Target, bacterial holo-[acyl-carrier-protein] synthase: MKGVGIDIISVKRIKDLIETYGERFLNRVFTENEIEYSKKIFNYAEAFAGRFAAKEAIIKVKGKMIPFKKIEILNMDDGKPYAKGFENINISISHEREFAVAIAIEMEYDEFVSKK

Starting design, a 71-residue minibinder: QDLDLPVDFEDPDAKRIYRLLIKLIEKSGISLKDQRKAARQAAKNADRIERFAKLLKKGHTVSFVIDVNDQ

In silico complex, binder last:
């Protein structure tokens, strides 16, 4: 395991940004696929907060600035999140009404290959 | 066990954050050895988690990096 990135974010902050800036905020941070998926979720602000936290966690573990839209968080059929194009990074997201937490785990090449 | 190390938190929200973090480490799909390393690092950062809980109440984004190989 090369490193672990963790991000914790207030759901209220994301909700306030959506209420204040709407599509301008969403389009700056999220891809069209992410917006379409998250808007269908009953607690949509939690869904967006979880994705925001996952993007932050990936940036932290990579140790360099990556534009948020370049980090696309999608879901497998079973609902498990993954970052498209970051196959050596395992993502886990959890959220409650007030907080979203995401973890990004960057694997060593040998660990990544053995997990396949 | 090793993933649920004793940690005293003053802020109930900090305790909730720590529990969520432990749950995420368990769900991550990494080895149990690496899960224990990540959990120990999270526990060592308890003061940062406490401070982050206070910042989260104000609507701030908080984040930190845990380097598992640092220990």
């Amino acid at each position: 395991m090369k490193g672990v990135g963790i991000d914790i974010i207030s759901v209220k902050r994301i909700k306030d940004l959506i209420e204040t800036y709407g599509e301008r905020f969403l389009n700056r941070v999220f891809t069209e696929n992410e917006i379409e998926y998250s808007k269908k979720i009953f607690n949509y602000a939690e869904a967006f907060a979880g994705r925001f936290a996952a993007k932050e966690a990936i940036i932290k573990v990579k140790g360099k600035m990556i534009p948020f839209k370049k980090i696309e968080i999608l879901n497998m059929d079973d609902g498990k999140p993954y970052a498209k194009g970051f196959e050596n990074i395992n993502i886990s997201i959890s959220h409650e009404r007030e907080f979203a937490v995401a973890i990004a785990i960057e694997m060593e090449y040998d660990e990544f290959v053995s997990k396949k | 066990q090793d993933l649920d190390l004793p940690v005293d938190f003053e802020d109930p929200d900090a305790k909730r954050i720590y529990r969520l973090l432990i749950k995420l480490i368990e769900k991550s799909g990494i080895s149990l050895k690496d899960q224990r390393k990540a959990a120990r690092q999270a526990a060592k950062n308890a003061d940062r988690i406490e401070r982050f809980a206070k910042l989260l109440k104000k609507g701030h984004t908080v984040s930190f990096v845990i380097d598992v190989n640092d220990q």

The site is a largely hydrophobic β-sheet. The binder's strand pairs with its edge at target Val4, Ile6 and Ile8, while the binder's first helix lies across its face, over target Phe99, Val101 and Ile103. The second helix reaches target Met1 at one end and Ile8 at the other. All structures and binding effects here are computed, and none has been measured.

## Mutant 1

The change is threonine 61 to methionine, in the loop before the binder's strand. Thr61 touches target Ile9 and hydrogen-bonds to target Arg13. The mutant comes out behind the starting design in the prediction. It has no reliably modelled binding mode, but losing the hydroxyl that can partner Arg13 is a plausible cost.

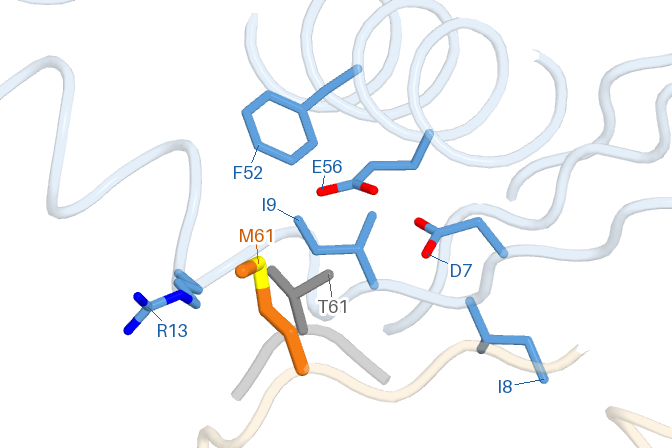
Threonine 61 to methionine, with the old side chain in gray, the new in orange, and target residues, including Ile9 and Arg13, in blue. Only one of the repeated predictions is pictured each time, with dashes for its possible hydrogen bonds; the text counts only contacts that most of the models share.

## Mutant 2

In the first helix, arginine 16 changes to threonine. Arg16 forms a salt bridge with target Glu98 and rests on target Phe99. The change is predicted to be deleterious, and the binder's placement becomes uncertain. The lost charge may matter in this design, or β-branched threonine may suit the helix poorly.

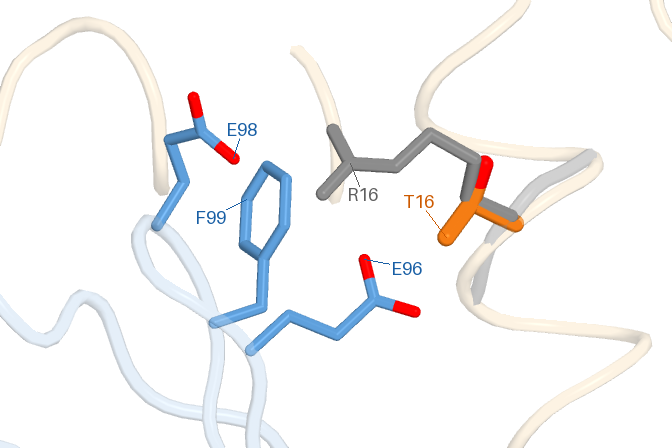
Arginine 16 to threonine, laid onto the starting pose beside target Glu98 and Phe99.

## Mutant 3

Leucine 24 to isoleucine alters a first-helix residue that covers target Ser92 to Ser94 and Val101 to Ile103. The prediction puts this mutant behind, with no dependable docked structure. Size and hydrophobicity are preserved, so the likely problem is branching next to the backbone, where the helix meets the sheet.

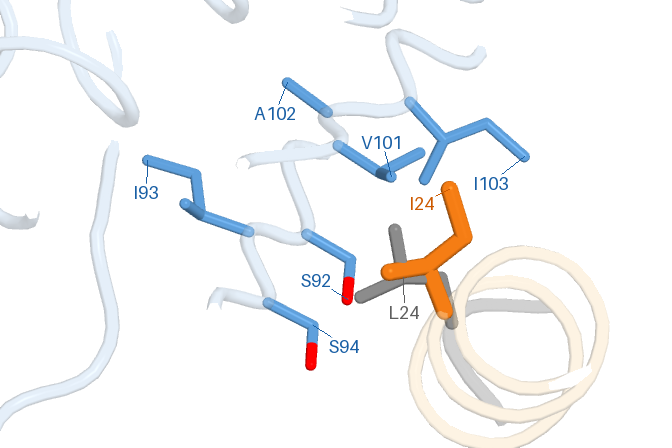
Leucine 24 to isoleucine, near target Ser92, Val101 and Ile103.

## Mutant 4

On the binder's strand, serine 63 changes to alanine. Ser63 hydrogen-bonds to target Asp7 and Lys60. The predicted effect is deleterious, so the starting design remains the current lead. The new contacts cannot be trusted, but alanine lacks only the hydroxyl, which suggests that these charged neighbors favor a polar partner.

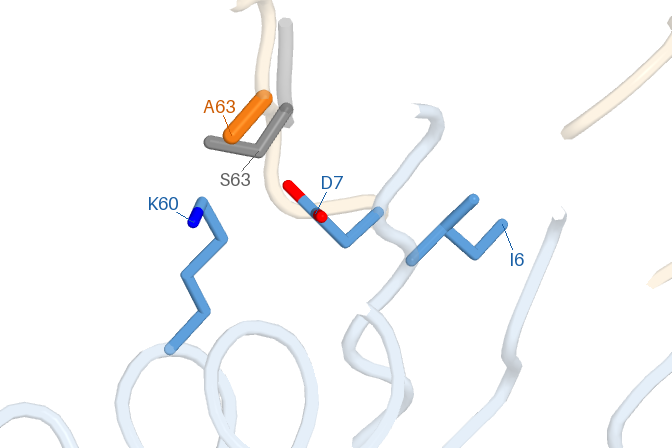
Serine 63 to alanine, near target Asp7 and Lys60.

## Mutant 5

Phenylalanine 52 to alanine trims a residue in the binder's second helix that has no persistent target contact. The mutant comes out ahead in the prediction and becomes the current lead. Ala52 also stays off the target. Elsewhere, binder Leu24 gains a backbone hydrogen bond to target Ser92, and binder Ile30 and Ala38 reach target Asn90 and Met1, while some packing along the strand is lost. The helices may resettle, though no direct contact explains the gain.

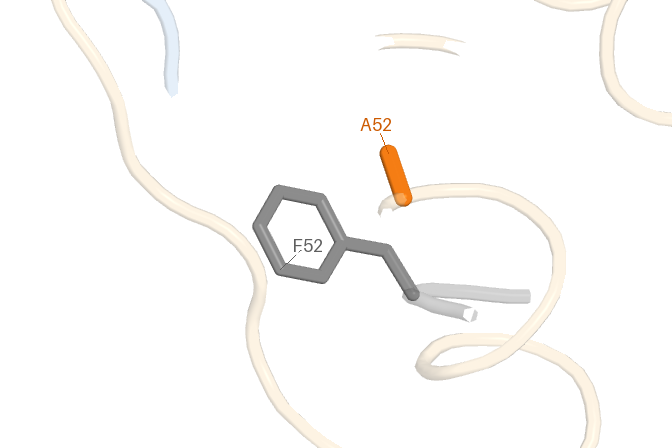
Phenylalanine 52 to alanine, with no target residue close enough to draw.

## Mutant 6

Early in the second helix, aspartate 34 changes to proline. Asp34 lies against target Met1 and Met107. This is predicted to be strongly deleterious, and no convincing complex emerges. Proline has no amide hydrogen and restricts the backbone, so it probably distorts this part of the helix.

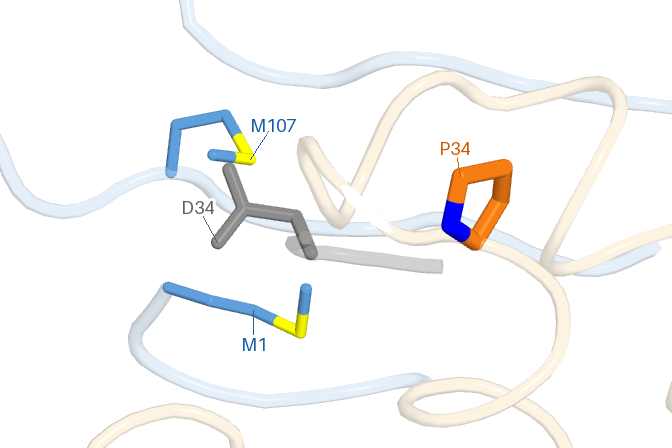
Aspartate 34 to proline, laid onto the earlier pose beside target Met1 and Met107.

## Mutant 7

Leucine 56 to valine shortens a side chain at the far end of the second helix, which in the current lead touches only target Ile8. The change is predicted to be beneficial and is carried forward. Val56 meets target Ile8, Ile9, Ser10 and Phe99, and the first helix regains contact with target Phe99 and Val101. The smaller residue seems to let both helices seat together.

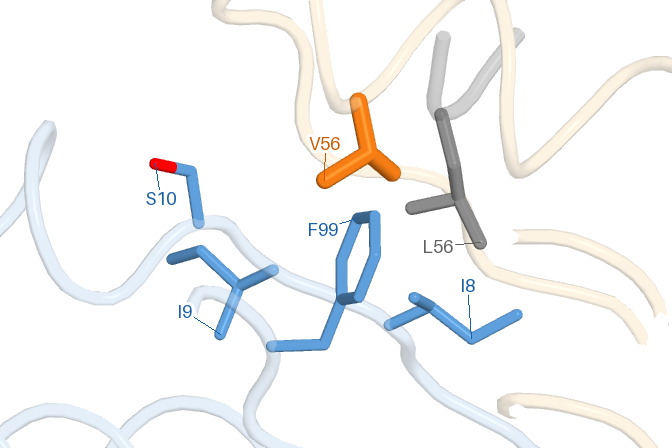
Leucine 56 to valine, near target Ile8, Ile9, Ser10 and Phe99.

## Mutant 8

In the loop between the helices, isoleucine 30 changes to tryptophan. Ile30 rests on target Ile105. The mutant falls far behind in the prediction. Trp30 keeps that contact and adds target Asn90 and Ile103, but binder Leu24 loses its backbone hydrogen bond to target Ser92. The bulky ring may push the first helix out of position.

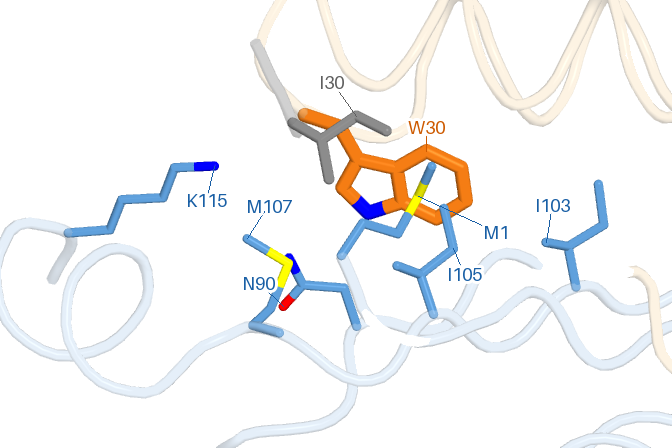
Isoleucine 30 to tryptophan, near target Asn90, Ile103 and Ile105.

## Mutant 9

Aspartate 34 to glutamine neutralizes a residue that touches target Met1 and sits near the like-charged target Glu111. The change is predicted to be neutral and is not kept. Gln34 still touches Met1 and now hydrogen-bonds to Glu111, while binder Ser28 gains a backbone hydrogen bond to target Asn90. Competition from water may make these bonds worth little.

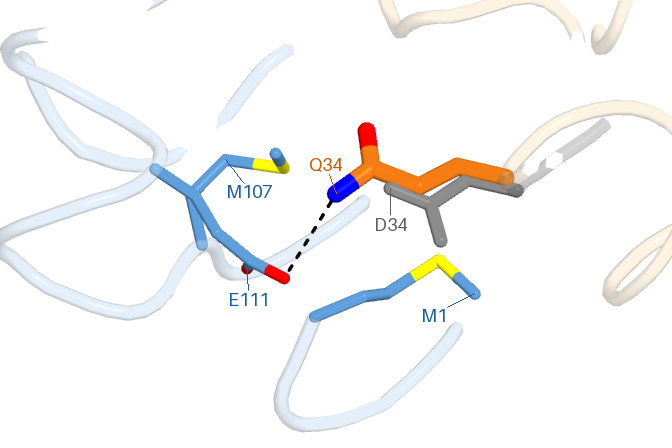
Aspartate 34 to glutamine, near target Met1, Met107 and Glu111.

## Mutant 10

On the strand, valine 62 changes to tyrosine. Val62 pairs with target Ile8, backbone to backbone. The prediction places the mutant level with the current lead, which stands. Tyr62 makes the same pairing, so this position probably contributes mainly through its main chain.

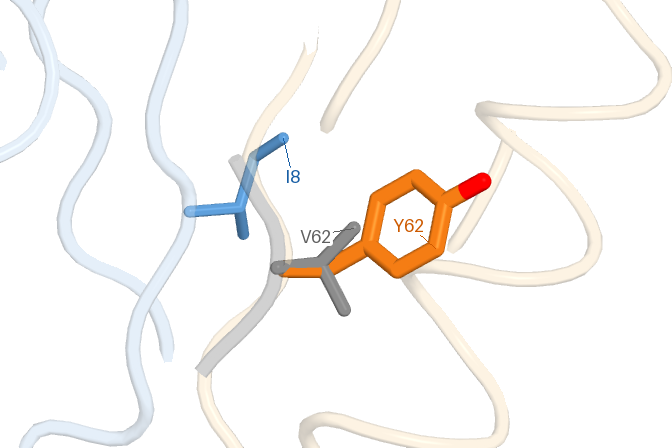
Valine 62 to tyrosine, beside target Ile8.

## Mutant 11

Leucine 21 to lysine changes a first-helix residue in contact with target Ile6 and Val101. A strongly deleterious effect is predicted. The binder cannot be placed with confidence, most likely because a charged amine finds no partner on this hydrophobic patch.

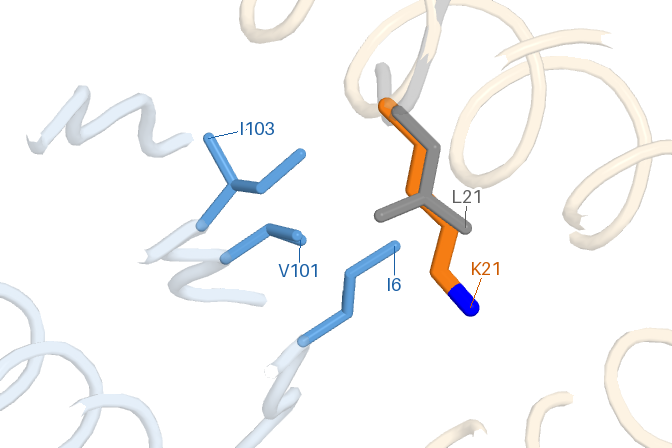
Leucine 21 to lysine, near target Ile6, Val101 and Ile103.

## Mutant 12

The change is leucine 24 to alanine. Leu24 spans the target strands carrying Ser92 and Ile103, with a backbone hydrogen bond to Ser92. The mutant comes out far ahead in the prediction and becomes the current lead. Ala24 keeps that bond and touches only those two residues. Binder Leu20 gains a backbone hydrogen bond to target Ser94 and contacts with target His95 and Phe99, although binder Thr61 and Ser63 lose some packing. A small, helix-favoring residue probably lets the helix approach the sheet more closely than leucine or isoleucine allows.

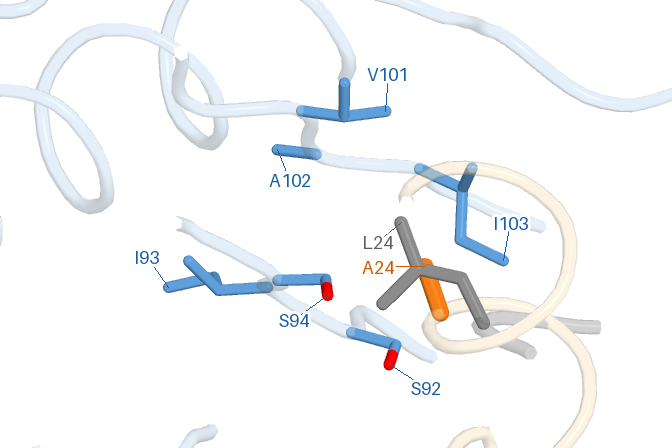
Leucine 24 to alanine, near target Ser92, Ser94 and Ile103.

## Mutant 13

Valine 56 to phenylalanine enlarges the residue facing target Ile8, Ile9, Ser10 and Phe99. It is predicted to be strongly deleterious. Phe56 no longer touches Ser10, and binder Lys57 parts from Phe99. Since valine also outranks leucine, this space appears to suit a compact side chain.

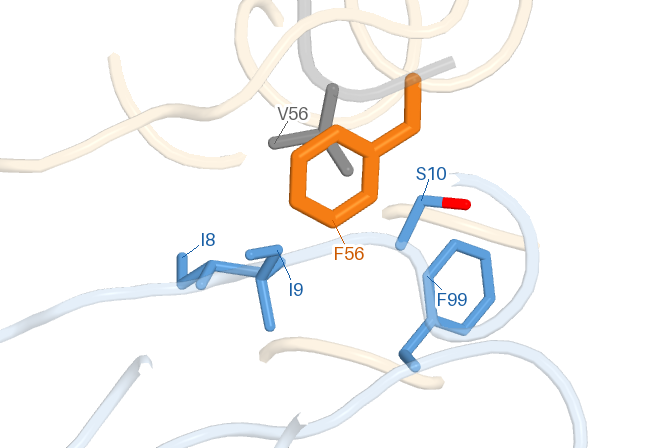
Valine 56 to phenylalanine, near target Ile8, Ser10 and Phe99.

## Mutant 14

Arginine 16 changes to lysine. In the current lead, Arg16 has no lasting contact with the target. The predicted effect is neutral, and arginine stays. Lys16 forms a salt bridge with target Glu98, which apparently adds little, perhaps because it is exposed to solvent.

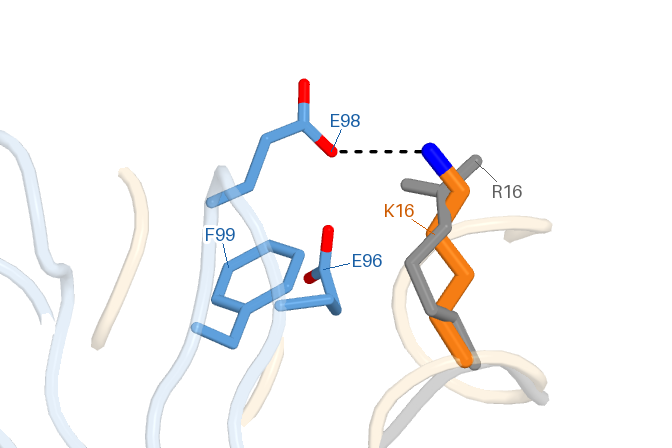
Arginine 16 to lysine, near target Glu96, Glu98 and Phe99.

## Mutant 15

In the first helix, leucine 20 changes to valine. Leu20 contacts target Ser94, His95, Glu96, Phe99 and Val101, with a backbone hydrogen bond to Ser94. The mutant comes out far behind in the prediction. Val20 loses that bond along with His95 and Phe99, and binder Ala24 no longer packs against target Ser92. Valine probably lacks the reach needed here, and its branching may also strain the helix.

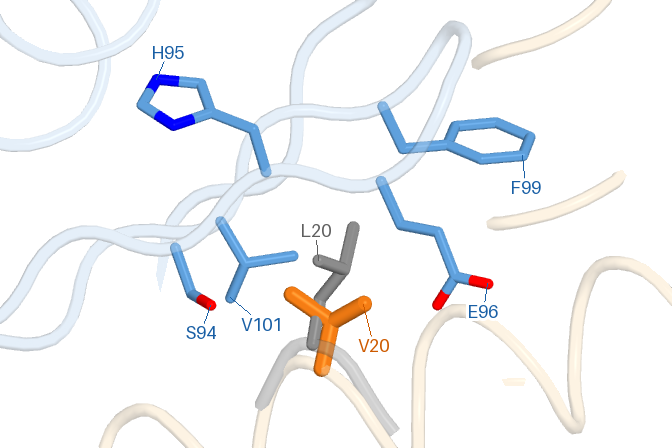
Leucine 20 to valine, near target Ser94, His95 and Phe99.

## Mutant 16

Arginine 16 to serine shortens a side chain that still has no steady partner on the target. The change is predicted to be neutral and is not adopted. Ser16 makes no stable contact either, so the charge seems dispensable in the current lead. Threonine's earlier penalty may reflect its branching, or the salt bridge present in the starting design.

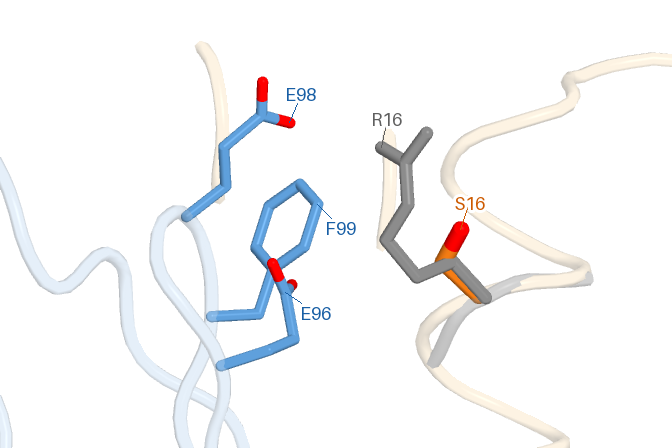
Arginine 16 to serine, near target Glu96, Glu98 and Phe99.

## What the predictions favor

The best design is mutant 12, which combines phenylalanine 52 to alanine, leucine 56 to valine and leucine 24 to alanine. It comes out far ahead of the start in the prediction, with a confidently modelled interface.

Final sequence: QDLDLPVDFEDPDAKRIYRLLIKAIEKSGISLKDQRKAARQAAKNADRIERAAKLVKKGHTVSFVIDVNDQ

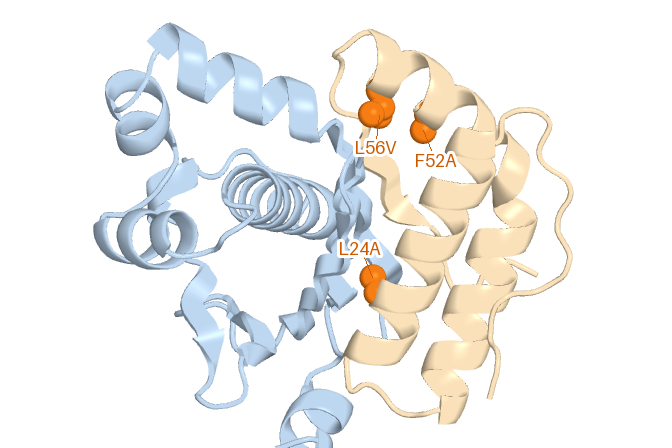
The final complex, with the target in pale blue, the binder in pale orange and the changed side chains as orange spheres.

The predictions favor a binder that extends the target's sheet and lays a helix closely across it. Binder positions 62, 64 and 66 supply backbone pairing, and 62 accepts either valine or tyrosine. Nearby, the hydroxyl-bearing Thr61 and Ser63 are preferred opposite target Arg13 and Asp7. On the sheet's face, binder position 20 favors leucine's reach, and 21 a hydrophobic side chain against target Ile6 and Val101.

Small residues appear to help these contacts settle: alanine at binder position 24, valine at 56 and, away from the interface, alanine at 52. Added polar contacts from binder positions 16 and 34 bring no predicted gain. The predictions argue against large aromatics at 30 and 56, lysine at 21, proline at 34, and β-branched replacements at 16, 20 and 24 in the first helix.